# A minibinder against an archaeal asymmetrical bis(5'-nucleosyl)-tetraphosphatase

The surface this binder covered on the target, an archaeal asymmetrical bis(5'-nucleosyl)-tetraphosphatase, was made largely of loops, with parts of helices and strands alongside. It mixed basic side chains with aromatic and aliphatic ones. All structures here were predicted, and all binding changes came from a computer model's assessment of them rather than from measurement.

Target sequence (possibly one domain of the enzyme): MKNCIFCEIIRGGRRGAFVYRDGGAIAILDKYPIDLGHCLVIPREHHETIGEMDPRAVGDLFSRVPKIARAVVAGTGADAFSIAQNNGRAARQIVPHVHIHIIPRFNGRTTEWTSRTIPEDDELEQLAGEIRGHLPGPDQT

Starting binder, 90 residues: MTDLERNEKDAVLLTRLANDDNLTEDEEDLFGKTVLRMLQRIKKKVTDPALREEIEELQIVAGNAFAGGVEPEMQKEILARLLDIFEKAK

Predicted structure:
Amino acid sequence: MKNCIFCEIIRGGRRGAFVYRDGGAIAILDKYPIDLGHCLVIPREHHETIGEMDPRAVGDLFSRVPKIARAVVAGTGADAFSIAQNNGRAARQIVPHVHIHIIPRFNGRTTEWTSRTIPEDDELEQLAGEIRGHLPGPDQT
Amino acid sequence: MTDLERNEKDAVLLTRLANDDNLTEDEEDLFGKTVLRMLQRIKKKVTDPALREEIEELQIVAGNAFAGGVEPEMQKEILARLLDIFEKAK
Repeated sequence: MKNCIFCEIIRGGRRGAFVYRDGGAIAILDKYPIDLGHCLVIPREHHETIGEMDPRAVGDLFSRVPKIARAVVAGTGADAFSIAQNNGRAARQIVPHVHIHIIPRFNGRTTEWTSRTIPEDDELEQLAGEIRGHLPGPDQT
Repeated sequence: MTDLERNEKDAVLLTRLANDDNLTEDEEDLFGKTVLRMLQRIKKKVTDPALREEIEELQIVAGNAFAGGVEPEMQKEILARLLDIFEKAK
């Protein structure tokens, strides 16, 4: 989709802080995270909501989440993680391309969707590299 | 510089950025950072629950919109909402 920010990142036409790539999906760090290490798992194929996807493709997309979430937890030192996936503007999906949020959570700290941090430019790339180091198997270029 | 003066300066900057069809990725990032910082400054001074809810709604919308970058249509929509909030907060 030519006017989609996530499609542009997938095609290499826009910067992203990549944590994971394979033939069907990518994972990038959110630029204004709820907490540091907030990650987005994004299918390469453009669909606006999971209601528009073949159910097997939905299952395949979500099958990546456990290993990416474990890497996010390990790379950030988080105590837990949350998962969210929003479909439609009323659910606060603003970029109309399916993406799964993986949000690291820390004991003694409460973060909300209203609470956004602004990481330094190189901080996201450094963290993405740390998280990639906790993924099993080879990471793609 | 006071928070009001900083918010006025940011409003001018954001308006200029939103009217430029040829932003670099760094300028798009500046737009996103400035929106979120300005929202937080406004929120500190607002006690009206309805206006606070508007601010918090826009914080969610902007954060979600800017996750991978800032699309031009989203810049204008978010800016219009931000300027409305700023005017109400004065």

The binder's helix 2 lay along the target's R14, R15, Y32 and I118, while helix 3 faced the target's R92, I94, W113 and T114. The following binder loop approached the target's I5 and K31, and helix 4 reached its R89. Each variant carried two binder substitutions and was compared with the reference, the best design up to that point.

## G32→F and A67→Y

The predicted effect of G32→F and A67→Y on binding was strongly detrimental. Binder G32, in helix 2, had only grazed target Y32, and loop residue A67 had made a backbone-to-backbone hydrogen bond with target K31. The variant could not be placed reliably. Two new aromatic rings may have crowded the interface, and the starting design remained the reference.

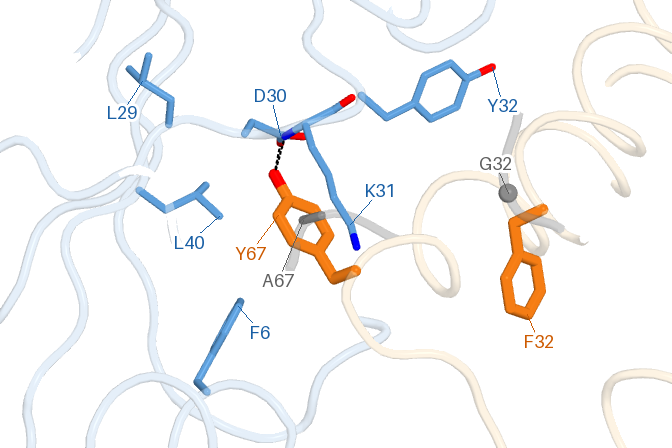
A67→Y and G32→F near target D30, K31 and Y32, with old side chains in gray, new ones in orange and target residues in blue. In every panel, a dashed line is a polar contact in that particular model; the discussion ignores those that don't recur across predictions.

## A65→L and A67→V

A65→L and A67→V rendered the binder much less sticky toward the target in the model. A65, in helix 3, had rested against target I94, close to A67's backbone bond with target K31. No trustworthy complex emerged. Branched side chains may have fitted poorly here, though neither substitution could be blamed alone.

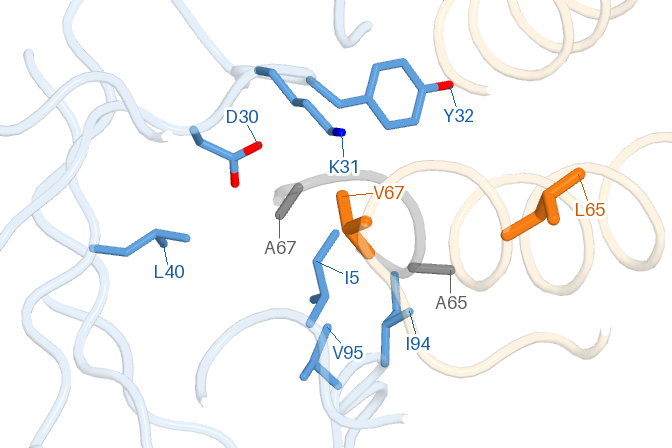
A67→V and A65→L near target K31, Y32 and I94.

## K45→G and A67→E

With K45→G and A67→E, predicted binding improved. Position 45, in helix 2, had no consistent target contact before or after. E67 kept the backbone bond to target K31 and added a hydrogen bond to H99, a salt bridge to R116 and packing against D30 and L40. Elsewhere, binder E57 stopped packing against target R92.

The new polar partners plausibly outweighed the repulsion between E67 and target D30, although G45 may also have contributed. This variant became the reference.

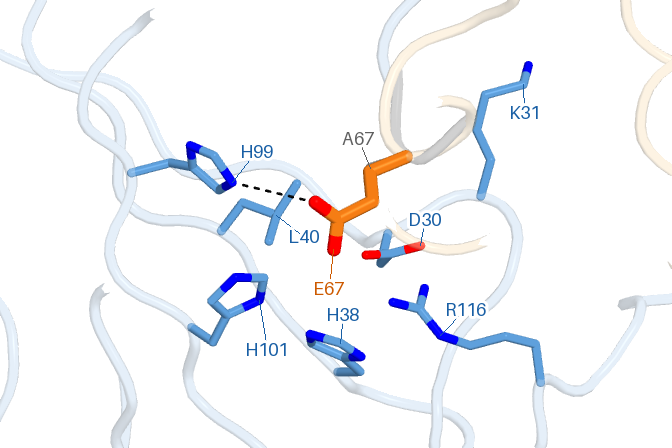
A67→E among target D30, K31, L40, H99 and R116.

## Q59→S and M74→G

Checked in silico, Q59→S and M74→G looked like a major downgrade. Q59, in helix 3, had packed against target T114 and hydrogen-bonded to its backbone, while M74, in helix 4, had brushed target I94. Neither shorter replacement kept a stable contact, and the binder moved.

Binder R37 found target P119 and E120, but E25 lost its salt bridge to target R15, and D29 and K33 lost contacts with target Y32. Trimming side chains on helices 3 and 4 thus appeared to unsettle helix 2 as well.

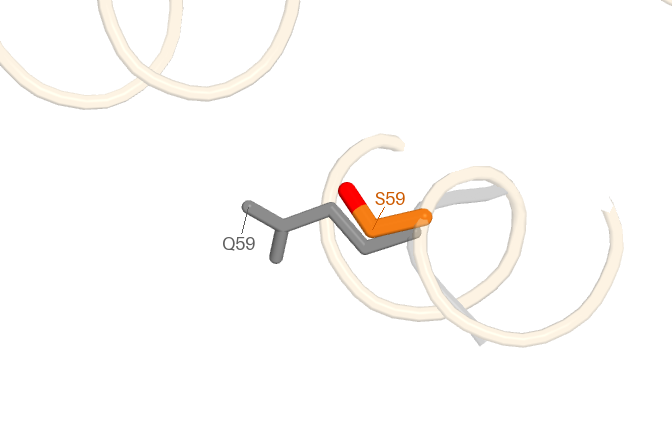
Q59→S, with the old binder superimposed on the new pose and no target residue near enough to draw.

## E28→K and V61→A

Owing to E28→K and V61→A, the modelled interaction was badly undermined. E28, in helix 2, had formed a salt bridge with target R14, and V61, in helix 3, had leaned on target I94. The variant had no dependable placement. Lysine would presumably repel the arginine, while alanine would bury less of the isoleucine.

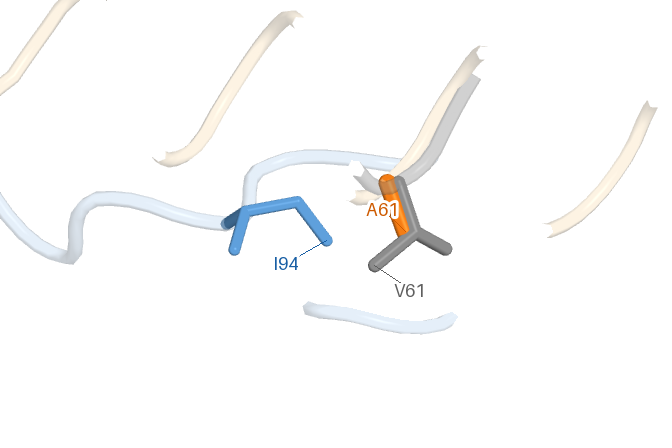
V61→A beside target I94, with the variant superimposed on the reference pose.

## K33→T and F66→Y

The pairing of K33→T and F66→Y was worth a look, because it sharply impaired predicted binding. K33, in helix 2, had lain against target Y32 and I118, and F66, in helix 3, had also met Y32. The model settled on no convincing arrangement. Threonine's shorter reach or tyrosine's added hydroxyl might have spoiled the packing around that ring.

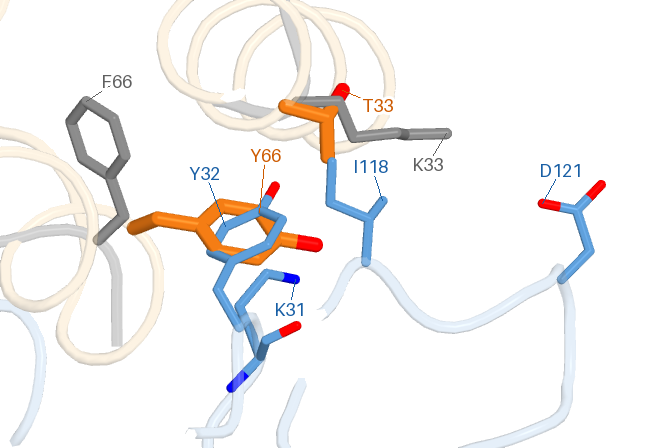
K33→T and F66→Y near target Y32 and I118, with the variant superimposed on the reference pose.

## E25→D and E56→N

The computed effect of E25→D and E56→N was unfavorable. E25, in helix 2, had packed against target R14 and R15, engaging R15 through both a salt bridge and a hydrogen bond to its backbone. D25 scarcely reached R15. Position 56, in helix 3, still touched target T114, but binder E67 lost its salt bridge to target R116. Since aspartate preserved the charge, the loss suggested that length mattered at position 25.

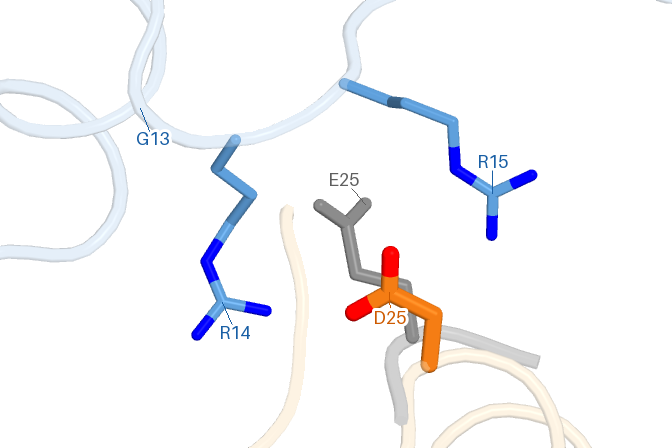
E25→D beside target R14 and R15.

## L36→I and N64→I

L36→I and N64→I left the binder far less sticky in the prediction. L36, in helix 2, had packed against target Y32. N64, in helix 3, had hydrogen-bonded to target R116 and the backbone of R92 while nestling against I94 and W113. No reliable complex was found. An isoleucine side chain cannot make those hydrogen bonds, a likely cost, though the altered shape at position 36 could also have hurt.

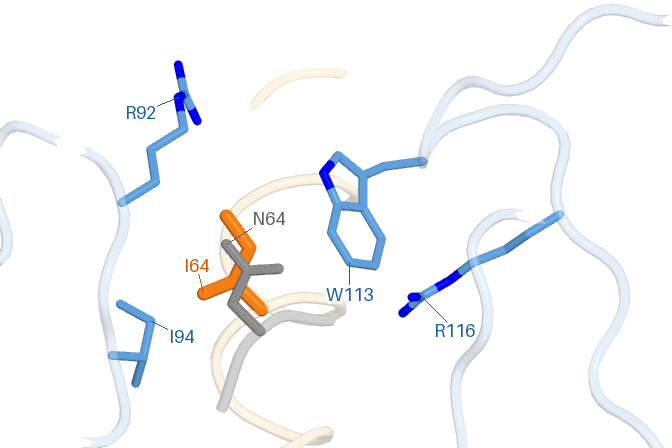
N64→I among target R92, I94, W113 and R116.

## E71→P and M74→I

With E71→P and M74→I, modelled binding strengthened. Loop residue E71 had touched target I5 in the starting design but had no lasting contact in the reference. P71 packed against I5, while I74, like the methionine before it, only skimmed target I94. Binder R81 also came near the similarly charged target R89.

Proline may have helped by stiffening the loop against a nonpolar neighbor, although its contribution was not separated from I74's. Both substitutions entered the reference.

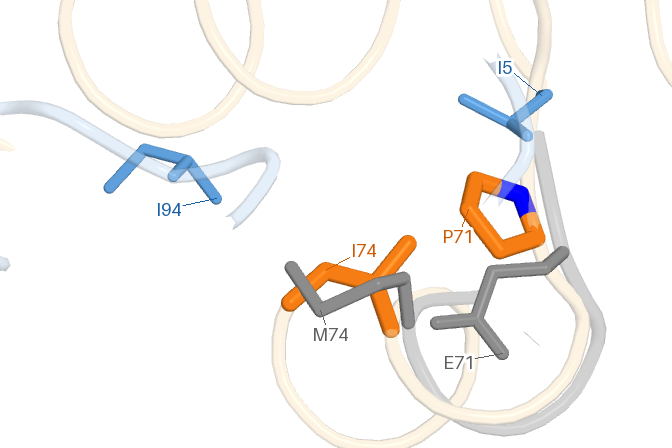
E71→P and M74→I with target I5 and I94.

## E57→D and Q75→M

Assessed computationally, E57→D and Q75→M looked like an upgrade. D57, in helix 3, preserved the salt bridge to target R92, and position 75, in helix 4, made no regular target contact in either form. Binder R81 was no longer close to target R89, and N64 stopped packing against target W113. Reduced repulsion may have helped, but the contacts did not clearly explain the gain. Both substitutions were carried forward.

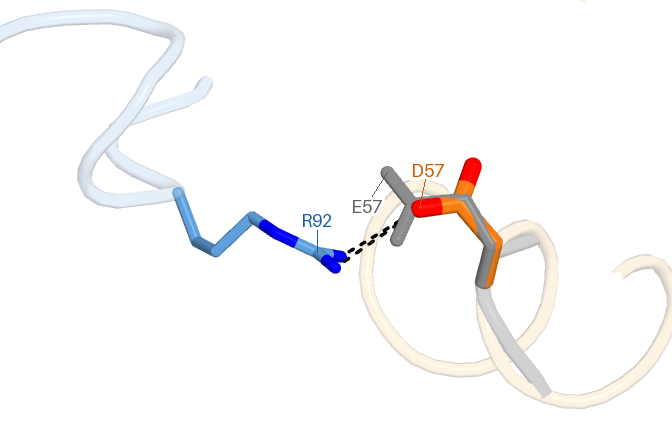
E57→D beside target R92.

## E56→L and G68→H

With E56→L and G68→H in place, the predicted interaction was severely undermined. L56 still packed against target T114. Loop residue G68 had lightly touched target I5, F6, I9, R14, R15 and K31, whereas H68 pressed against F6, I9, I28 and K31 and hydrogen-bonded to the L29 backbone. Extra contact did not mean a better design: the ring may have strained a loop suited to glycine, or losing the acid at position 56 may have been costly.

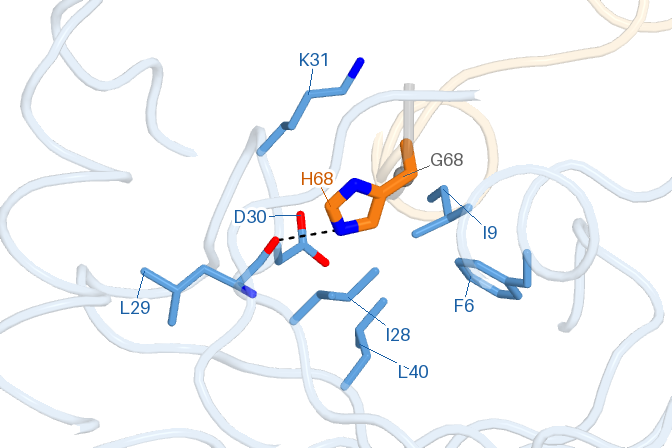
G68→H among target F6, I9, I28, L29 and K31.

## E67→A and P71→E

E67→A and P71→E, which restored two starting residues, merited a look because they impaired computed binding. A67 kept the backbone bond to target K31 and escaped the repulsion from D30, but lost the hydrogen bond to H99. E71 still touched target I5, and binder N64 regained target W113. The result supported keeping E67 and P71 together without showing which mattered more.

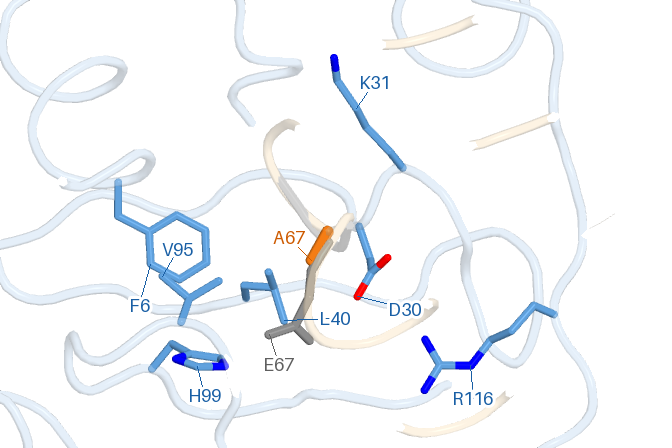
E67→A near target D30, K31 and H99.

## D29→T and E56→Y

The modelled effect of D29→T and E56→Y was highly detrimental. T29, in helix 2, retained the backbone hydrogen bond to target Y32 but forfeited the aspartate's salt bridges to R15 and K31. Y56 still met target T114, and binder D26 came near the acidic target D121. The lost salt bridges offered the simplest explanation, though this variant also removed the charge at position 56.

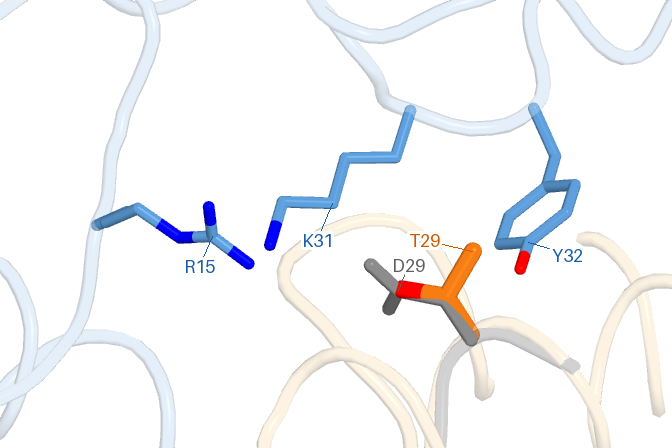
D29→T near target R15, K31 and Y32.

## I60→D and V61→W

I60→D and V61→W made the binder much less sticky, according to the model. I60, in helix 3, had packed against target R92, W113 and T114. D60 gained a salt bridge to R92 but lost W113. W61 touched target R89 as well as I94, while binder N64 lost its hydrogen bond to the target R92 backbone. The new charge and bulk seemed a poor exchange for compact hydrophobic packing.

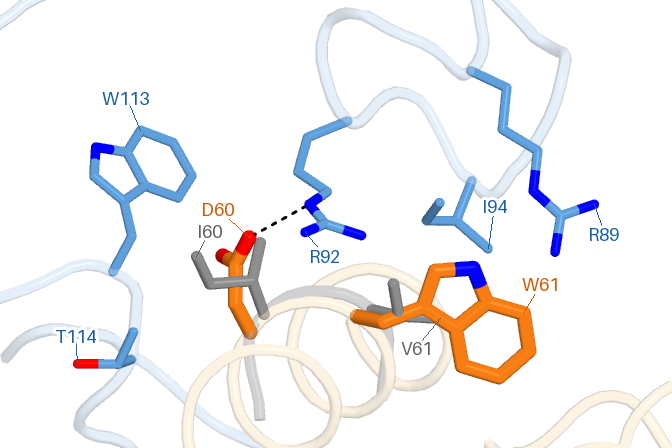
I60→D and V61→W among target R89, R92, I94 and W113.

## E25→Y and G69→A

With E25→Y and G69→A, predicted binding weakened greatly. Y25 packed against target R14 and hydrogen-bonded to the G13 backbone, but gave up the salt bridges to R14 and R15. In the loop, A69 pressed on target I5 and R14, where glycine had only brushed I5 and K31. Binder D29 also neared the acidic target D121, and N64 regained target W113. As with D25, losing hold of R15 was a plausible cause, perhaps compounded by a less accommodating loop.

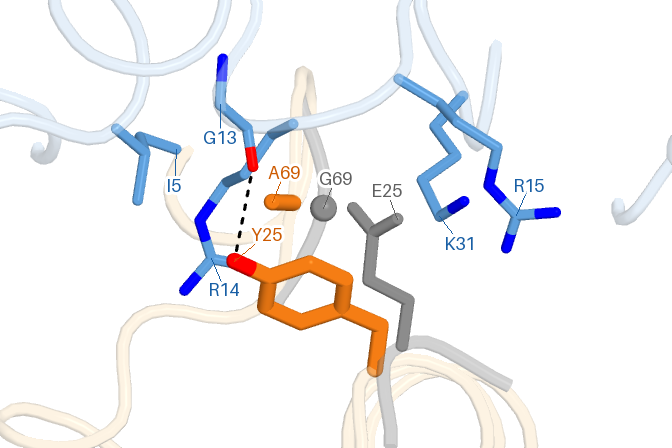
E25→Y and G69→A near target I5, G13, R14 and R15.

## K33→R and E67→S

Checked in silico, K33→R and E67→S looked like a wash. R33 kept the packing against target I118 but lost Y32. S67 preserved the backbone bond to target K31 and gave up H99, while replacing the repulsion from D30 with a hydrogen bond. Again binder D29 approached target D121 and N64 touched target W113. Gains and losses may have cancelled, suggesting that position 67 did not strictly need a charge. The reference was unchanged.

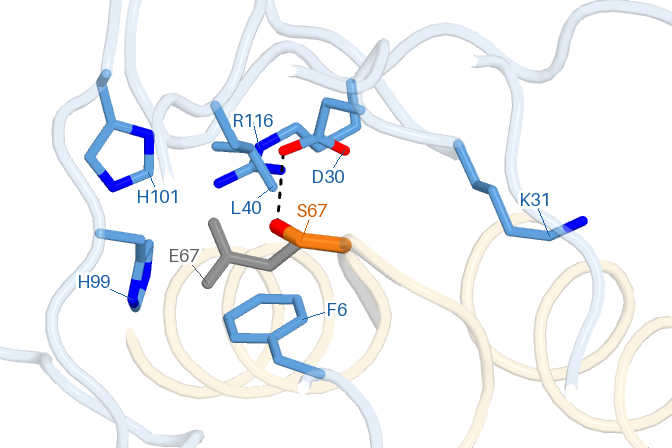
E67→S near target D30, K31 and H99.

## What the predictions favored

The best design carried K45→G, E57→D, A67→E, E71→P, M74→I and Q75→M. Its interface was confidently modelled, and its predicted binding was far better than that of the start.

Final binder: MTDLERNEKDAVLLTRLANDDNLTEDEEDLFGKTVLRMLQRIKKGVTDPALREEIEDLQIVAGNAFEGGVPPEIMKEILARLLDIFEKAK

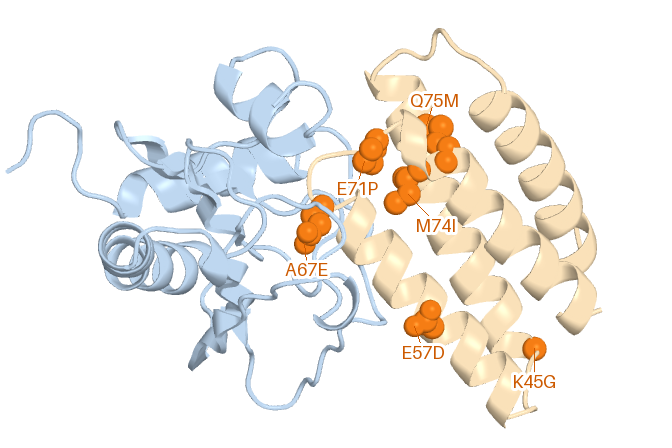
The whole final complex, with the target in pale blue, the binder in pale orange and side chains that differ from the start as orange spheres.

Because substitutions came in pairs, preferences at individual positions remained inferences. The predictions favored acids facing the target's basic residues: binder E25, D26, E28 and D29 against R14, R15 and K31, with glutamate's reach at position 25, plus D57 against R92 and E77 against R89.

Between these charges, they favored close packing. Binder K33, L36 and F66 met target Y32, I60 met W113, V61 and A65 met I94, and E56 and Q59 met T114. Binder N64 supplied hydrogen bonds to target R116 and the R92 backbone. In the binder loop, the preferred arrangement was a hydrogen-bonding side chain at 67 (glutamate, or possibly serine), glycines at 68 and 69, and proline at 71 against target I5.

The changes to avoid, on these predictions, were removing or reversing the helix 2 acids, replacing I60 with a charge or N64 with a hydrophobe, and adding bulk at binder positions 32, 61, 65, 68 or 69.